This site on bacterial flavoredoxin mixes exposed loop backbone, nonpolar side chains and charges of both signs. A binder has to cover the nonpolar surface while offering partners to the polar groups around it.

Target sequence: MDHGFETVKPERLHENPFQLIGQEWMLVTAGTLGAFNTMTANWGGMGVLWNRPVTFVFVRPQRYTFQFMNRAETFTLSFFERRYREALSFCGSHSGRAVDKMAATGLTPIAVEPDAVTFQQARLVFVCRKLYAQDLEGDAFTVPEVAADIYPSHDYHRLFIGEVLTVLAAKRTTAVT

Starting binder, a 63-residue helical miniprotein: SKEERLAIIRKAIEDLKAGRISLSEGNKILIKQLSKLFKEDPELAEEIGKEVTKLSIEIQKRQ

In silico complex, binder last:
């Protein structure tokens, strides 16, 4: 696969997930070319569960991407350099179809194995197989004030747990030199 | 129309398979047309989208 990406083992990642997800943000993308959706997320996680590398993704039921995440067997998490921050802000603040988001941001969707979509401009991509989905439940909060603050409308996120099949890293740019 | 859209999609797929257009050119056409088809017939658009995604990956491997 030669889109300027190389495969990296999850165990060799050095990124800090708090910085990576919470500060750089990510695009959560599900579907196929021409029938995909994407949204910006700054909540999530990654680690080891069920003897495999996994990601934790949270999607509110009113997000347009929700239906795509529920239907798809795979999804991607895509991370970008700071120059794409406006594109990520747009994808986080606008609801709608991916083609409109791509037109507004200039992001270029590309296909990756097994049957997933990411973006040419991404610097780091996790290609994930969905293993588990579960709504967060209000009664499960042991600190009720968190649920009251975040979910006053009871629009609890659905958790999706995905197995990391592949990590794609953009090759370090030496194009200008 | 839906019929015109499907004809454009089929031609783009054939042109990609034959190497008459680049992957970038073909995907641009297909993404545009499939997003419109999704509004009219989402199940068909998803089915063709799966085919196009696999074709795109296959072409990437040959290049």
């Amino acid at each position: 696969m030669d889109h300027g990406f190389e495969t990296v083992k999850p165990e060799r990642l050095h990124e800090n997930p708090f910085q990576l997800i919470g500060q750089e943000w990510m695009l959560v993308t599900a579907g196929t070319l021409g029938a995909f959706n994407t949204m910006t997320a700054n909540w999530g996680g990654m680690g080891v569960l069920w003897n495999r590398p996994v990601t934790f993704v949270f999607v509110r039921p009113q997000r347009y991407t929700f239906q795509f995440m529920n239907r798809a067997e795979t999804f991607t998490l895509s991370f970008f350099e700071r120059r794409y921050r406006e594109a990520l802000s747009f994808c986080g603040s606008h609801s709608g179809r991916a083609v409109d988001k791509m037109a507004a941001t200039g992001l270029t969707p590309i296909a990756v194995e097994p049957d997933a979509v990411t973006f040419q401009q991404a610097r780091l991509v996790f290609v994930c197989r969905k293993l588990y989905a579960q709504d967060l439940e209000g009664d499960a909060f042991t600190v009720p004030e968190v649920a009251a603050d975040i979910y006053p409308s009871h629009d609890y996120h659905r958790l999706f747990i995905g197995e990391v099949l592949t990590v794609l890293a953009a090759k370090r740019t030496t194009a200008v030199t | 129309s839906k019929e015109e859209r499907l004809a454009i999609i089929r031609k783009a797929i054939e042109d990609l398979k034959a190497g008459r257009i680049s992957l970038s050119e073909g995907n641009k056409i297909l993404i545009k047309q499939l997003s419109k088809l999704f509004k009219e017939d989402p199940e068909l658009a998803e089915e063709i989208g799966k085919e196009v995604t696999k074709l795109s990956i296959e072409i990437q491997k040959r290049q």

All structures and effects on binding come from computational prediction, not measurement. Each variant carries swaps in the binder and is compared with the baseline, the best design up to that point.

## Variant 1

In the starting binder's third helix, Lys50 rests on target Thr32, and Ile57 on target Ala111, Val112 and Glu113. Carrying Lys50Thr/Ile57Val, the binder forms a weaker predicted interaction than the baseline. No reliable pose emerges; the shorter side chains may fall short of the surface.

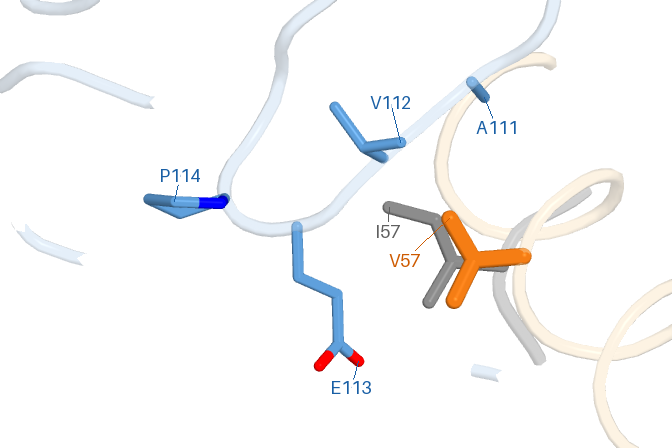
Ile57Val beside target Ala111 to Pro114, with the old side chain gray, the new one orange and target residues blue. Throughout, dashed lines are the polar contacts of just the one model drawn; some don't hold up in repeat predictions, and the text doesn't count them.

## Variant 2

Ser35Ala/Lys61Asp changes a second-helix serine touching target Val99 and a third-helix lysine salt-bridged to target Glu113. Predicted binding is impaired. The pose is uncertain, but Asp61 would put like charges together, a plausible cost.

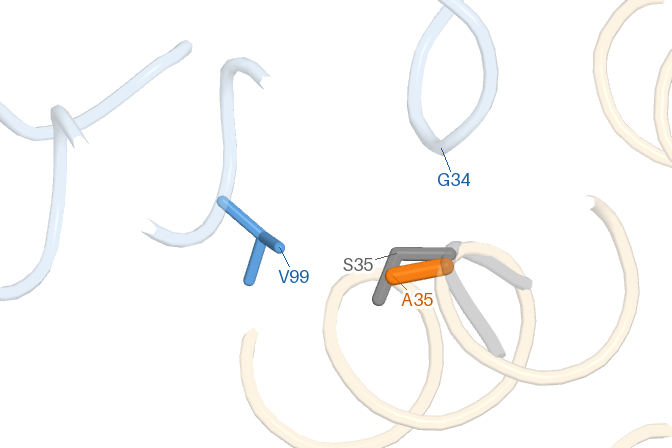
Ser35Ala, overlaid on the earlier pose, near target Gly34 and Val99.

## Variant 3

Glu46 (third helix) and Lys61 form salt bridges with target Arg71 and Glu113, respectively. Swapping in Glu46Asp/Lys61Leu is expected to leave a weaker binder. The model finds no dependable placement. Leucine cannot pair with Glu113, and aspartate has less reach than glutamate.

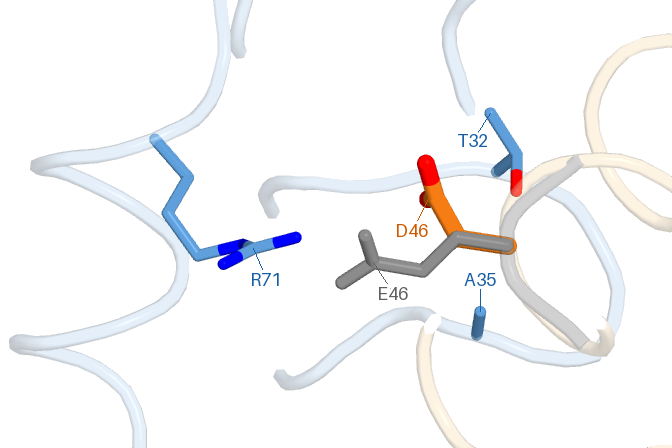
Glu46Asp, overlaid on the earlier pose, near target Thr32, Ala35 and Arg71.

## Variant 4

Here Ile31Gly/Ser56Arg is examined. Ile31 (second helix) lies against target Leu33 and Pro109, while Ser56 (third helix) grazes target Leu33 and Ala111. Computed binding is diminished, and the pose is unresolved. Glycine gives up nonpolar packing and favors helices poorly, while arginine may crowd the interface.

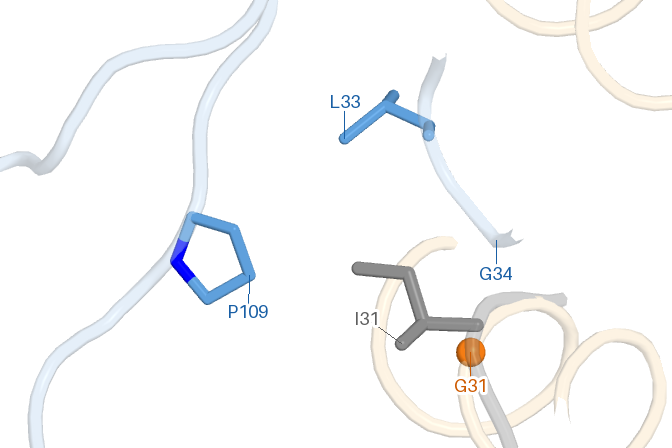
Ile31Gly, overlaid on the earlier pose, near target Leu33, Gly34 and Pro109.

## Variant 5

Binder Leu34 (second helix) sits on target Gly34, whereas Pro42, at the start of the third helix, makes no lasting contact. In the Leu34Ile/Pro42Trp variant, the modelled interaction is strengthened. Ile34 stays on Gly34, and Trp42 reaches target Arg71. An indole suits an arginine neighbor, although neither swap is tested alone. Both enter the baseline.

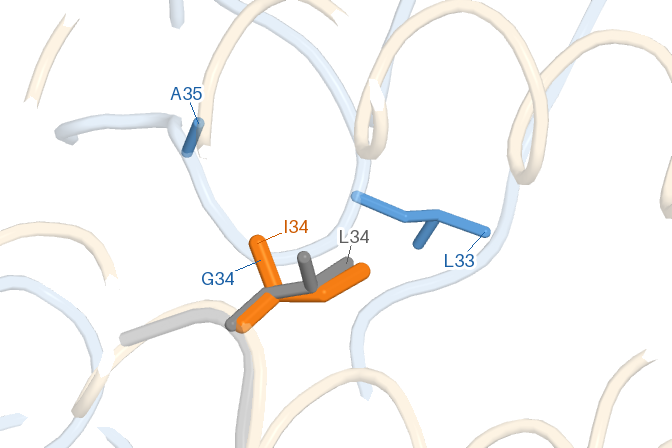
Leu34Ile beside target Leu33, Gly34 and Ala35.

## Variant 6

Ile31 now covers target Leu33, Gly34 and Pro109, and Glu46 still pairs with target Arg71. Ile31Leu/Glu46Tyr is predicted to render the binder far less potent. No trustworthy pose results. Losing the charge pair, altering the branching at position 31, or both could be responsible.

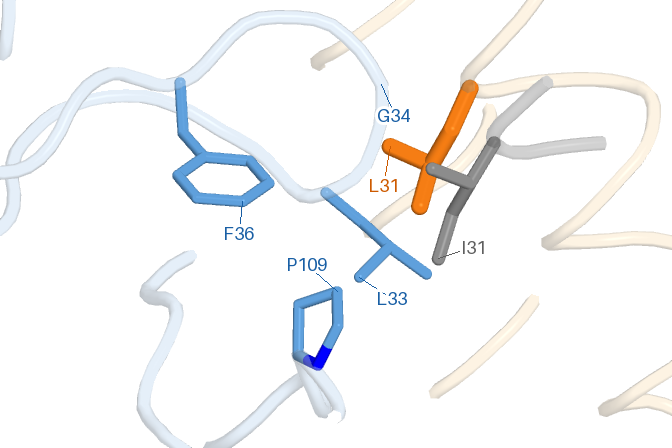
Ile31Leu beside target Leu33, Gly34, Phe36 and Pro109.

## Variant 7

Lys50 skims target Thr32 and Asp115, Ser56 skims target Leu33 and Ala111, and Ile57 lies along target Ala111 to Glu113. Carrying Lys50Gln/Ser56Tyr/Ile57Tyr, the binder forms a much weaker predicted interaction. Its placement is unclear; adjacent aromatic rings may be too bulky here.

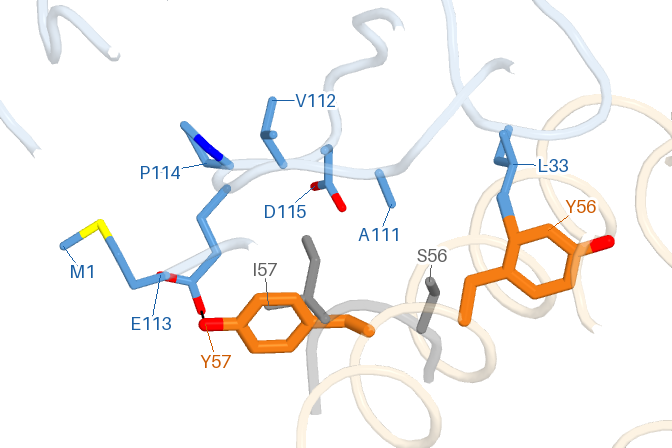
Ile57Tyr and Ser56Tyr near target Met1, Leu33 and Ala111 to Asp115.

## Variant 8

Asn27 (second helix) and Ala45 (third helix) only brush target Leu33 and Ala35, respectively. Under Asn27Ser/Ala45Glu, computed binding is severely impaired, with no settled pose. Such light contacts do not explain the loss, though glutamate may lack room where alanine fits.

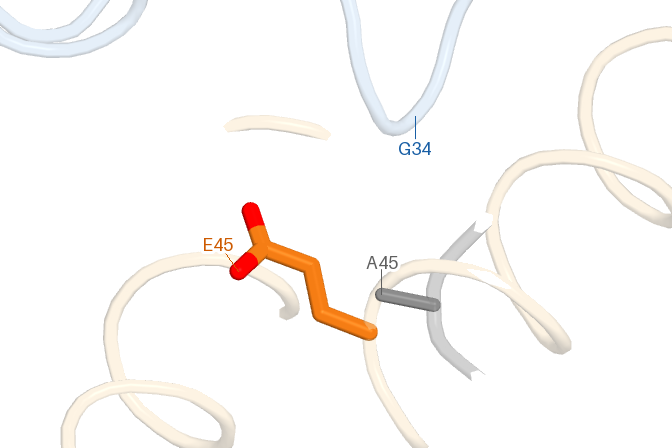
Ala45Glu beside target Gly34.

## Variant 9

Ile13 (first helix) has no stable target contact, while Val52 (third helix) presses on target Leu33. Swapping in Ile13Lys/Val52Ala is expected to leave a stronger binder. Lys13 stays off the interface, Ala52 only grazes Leu33, and binder Lys50 gains a backbone hydrogen bond to target Thr32. The smaller residue may let the helix settle against this loop. Both swaps are kept.

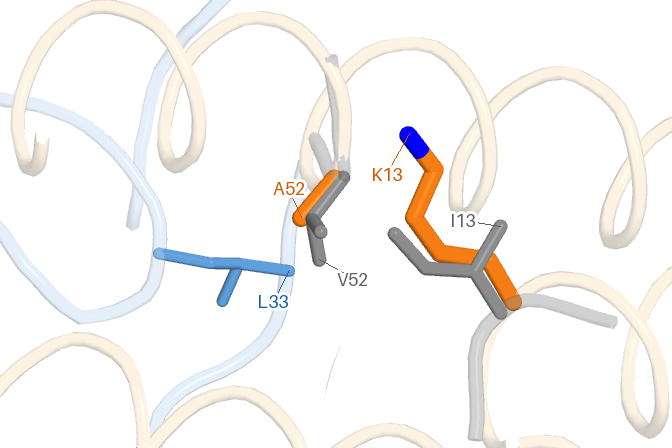
Val52Ala and Ile13Lys, shown with target Leu33.

## Variant 10

Here Ser35Leu/Ala52Leu is examined, enlarging residues that touch target Val99 and, lightly, Leu33. Predicted binding is sharply diminished, and no convincing pose is found. Either leucine may hold its helix away from the target.

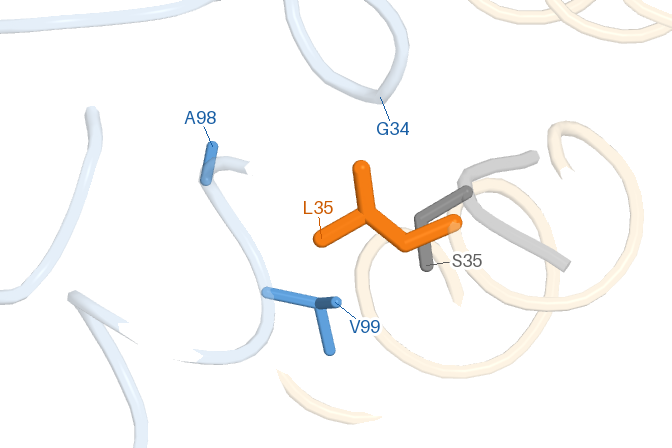
Ser35Leu beside target Gly34, Ala98 and Val99.

## Variant 11

Phe38 (second helix) contacts target Ala35 and Phe68, and Trp42 leans on target Arg71. In the Phe38Tyr/Trp42Pro variant, the modelled interaction is roughly preserved. Tyr38 keeps the packing and adds a hydrogen bond to Arg71, while Pro42 loses contact. Gain and loss may cancel, and the baseline stands.

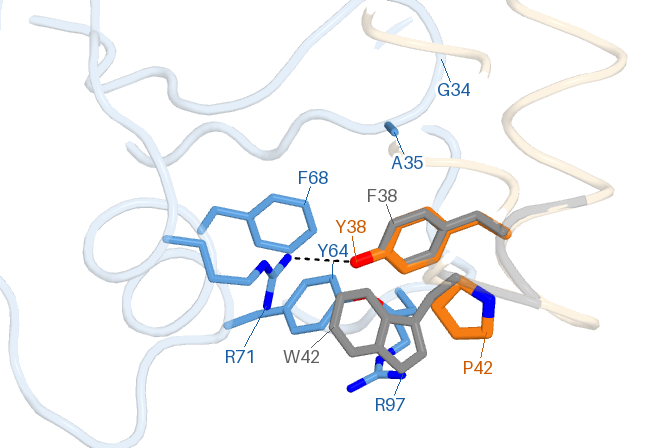
Phe38Tyr and Trp42Pro near target Gly34, Ala35, Tyr64, Phe68, Arg71 and Arg97.

## Variant 12

Phe38 rests on target Ala35 and Phe68; Gln60 (third helix) touches target Met1 and hydrogen-bonds to the target's Ala111 backbone. Phe38Leu/Gln60Arg is predicted to render the binder more potent. Leu38 retains its partners, and Arg60 keeps the hydrogen bond while packing on target Asp2 and His3. Binder Trp42 spreads onto target Tyr64, Gln67 and Phe68, although Lys50 stops packing on target Thr32. Leucine may make room for the indole, and arginine suits an acidic neighbor. The pair is carried forward.

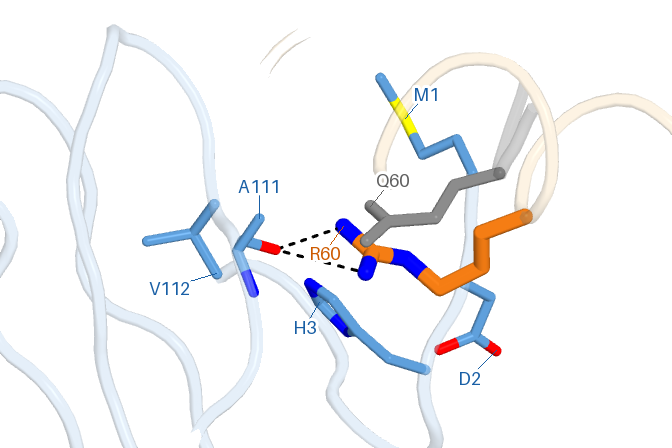
Gln60Arg beside target Met1, Asp2, His3, Ala111 and Val112.

## Variant 13

In the third helix, Gly49 lightly meets target Thr32 and Leu33, and Ser56 target Leu33 and Ala111. Carrying Gly49Thr/Ser56Lys, the binder forms a far weaker predicted interaction. The pose is unreliable. Both positions may need to stay small for the helix to approach Leu33.

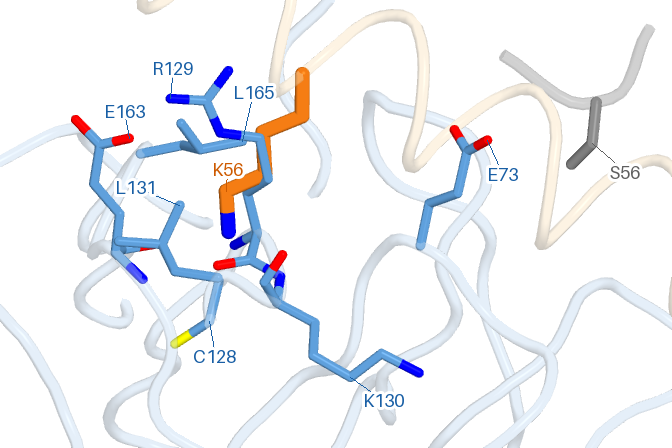
Ser56Lys, overlaid on the earlier pose, with target Glu73, Cys128 to Leu131, Glu163 and Leu165.

## Variant 14

Glu46 pairs with target Arg71, and Lys50 makes a backbone hydrogen bond to target Thr32. Under Glu46Met/Lys50Leu, computed binding is impaired. Leu50 keeps that bond and packs on target Thr32 and Asp115, and binder Lys54 also packs on Asp115. However, Met46 merely brushes target Thr32, Ala35 and Arg71, and Trp42 leaves target Tyr64. The added packing apparently cannot offset these losses, notably the salt bridge.

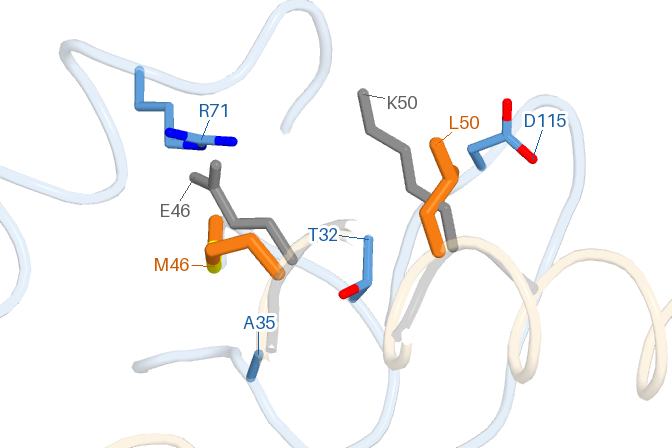
Glu46Met and Lys50Leu near target Thr32, Ala35, Arg71 and Asp115.

## Variant 15

Ser35 touches target Val99 and shares a backbone hydrogen bond with target Gly34, Glu46 pairs with target Arg71, and Ile57 covers target Ala111 to Glu113. Swapping in Ser35Ala/Glu46Asp/Ile57Leu is expected to leave a much weaker binder. The salt bridge and packing at these positions survive, but the Gly34 bond disappears. Binder Lys50 trades its hydrogen bond to target Thr32 for packing, and Thr53 leaves target Ala111. Even conservative swaps seem able to shift the helices out of register.

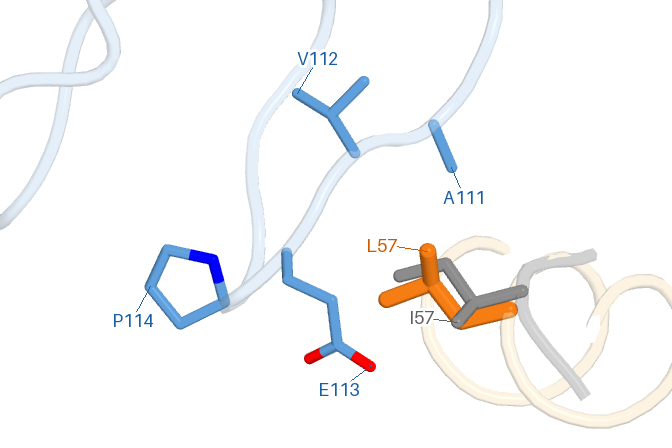
Ile57Leu beside target Ala111 to Pro114.

## Variant 16

Here Lys39Leu/Thr53Glu is examined. Lys39 (second helix) rests on target Arg97, while Thr53 (third helix) hydrogen-bonds to the target's Leu33 backbone and packs on its Ala111 and Asp115. Predicted binding is greatly diminished, leaving the pose undetermined. Glutamate would remove the hydroxyl and bring negative charge near Asp115, a likely penalty.

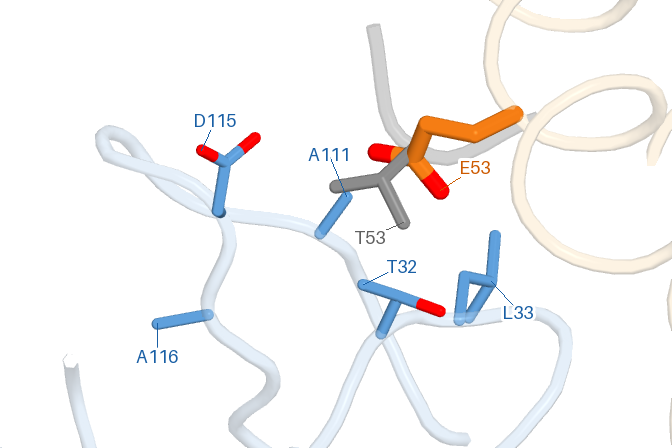
Thr53Glu beside target Thr32, Leu33, Ala111, Asp115 and Ala116.

## Variant 17

Arg10 (first helix) makes no steady contact, Lys39 lies against target Arg97, and Lys54 (third helix) is salt-bridged to target Asp115. In the Arg10Glu/Lys39Gln/Lys54Arg variant, the modelled interaction is strengthened. Arg54 keeps the bridge, neither Glu10 nor Gln39 holds a target contact, and binder Ser35 leaves target Val99. Removing positive charge beside Arg97 may help, as may arginine's pairing with aspartate, but the contributions cannot be separated. All three swaps are kept.

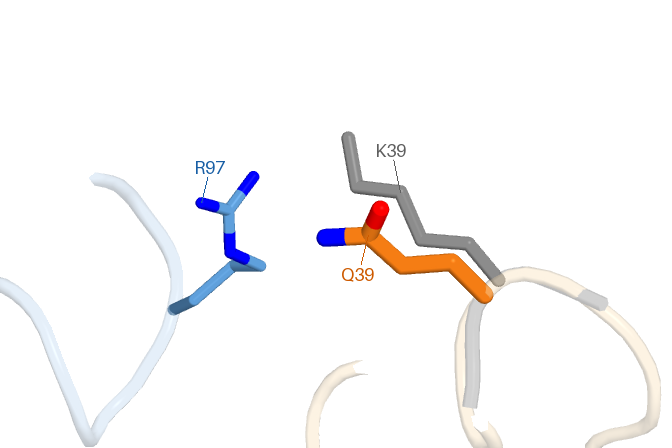
Lys39Gln, shown with target Arg97.

## What the target favors

Variant 17 is the best design overall, with a confidently modelled interface and far stronger predicted binding than the starting binder.

Final sequence: SKEERLAIIEKAKEDLKAGRISLSEGNKILIKQISKLLQEDWELAEEIGKEATRLSIEIRKRQ

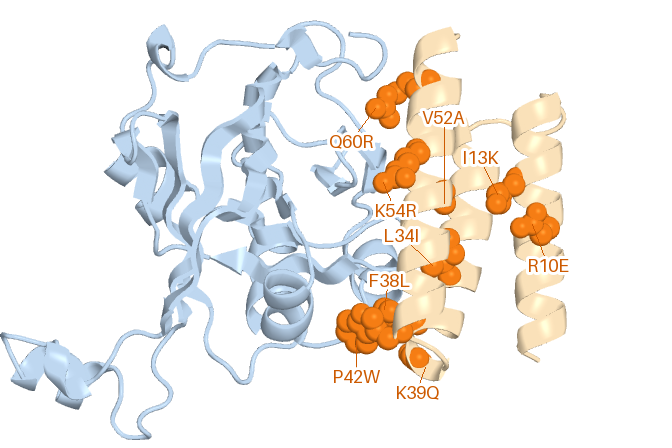
The final complex, with the target pale blue, the binder pale orange and side chains that differ from the start as orange spheres.

Because every variant combines swaps, single-position preferences are inferences. The predictions favor aliphatic packing by binder Ile31 and Ile34 on the target's Leu33–Gly34 loop, Leu38 on target Ala35 and Phe68, and Ile57 along target Ala111 to Glu113. Trp42 supplies a broad aromatic face for target Tyr64, Gln67, Phe68 and Arg71, though Tyr38 with Pro42 matches an earlier baseline.

Hydrogen bonds from binder Ser35, Lys50 and Thr53 anchor target Gly34, Thr32 and Leu33, respectively, and Arg60 binds the target's Ala111 backbone. Complementary charges complete the interface: binder Glu46 with target Arg71, Arg54 with Asp115, and Lys61 with Glu113.

The predictions favor small residues at binder positions 35, 45, 49, 52 and 56. They disfavor bulk there, acids facing target Glu113 or Asp115, and replacement of Ile31, Glu46 or Ile57, even by close chemical relatives.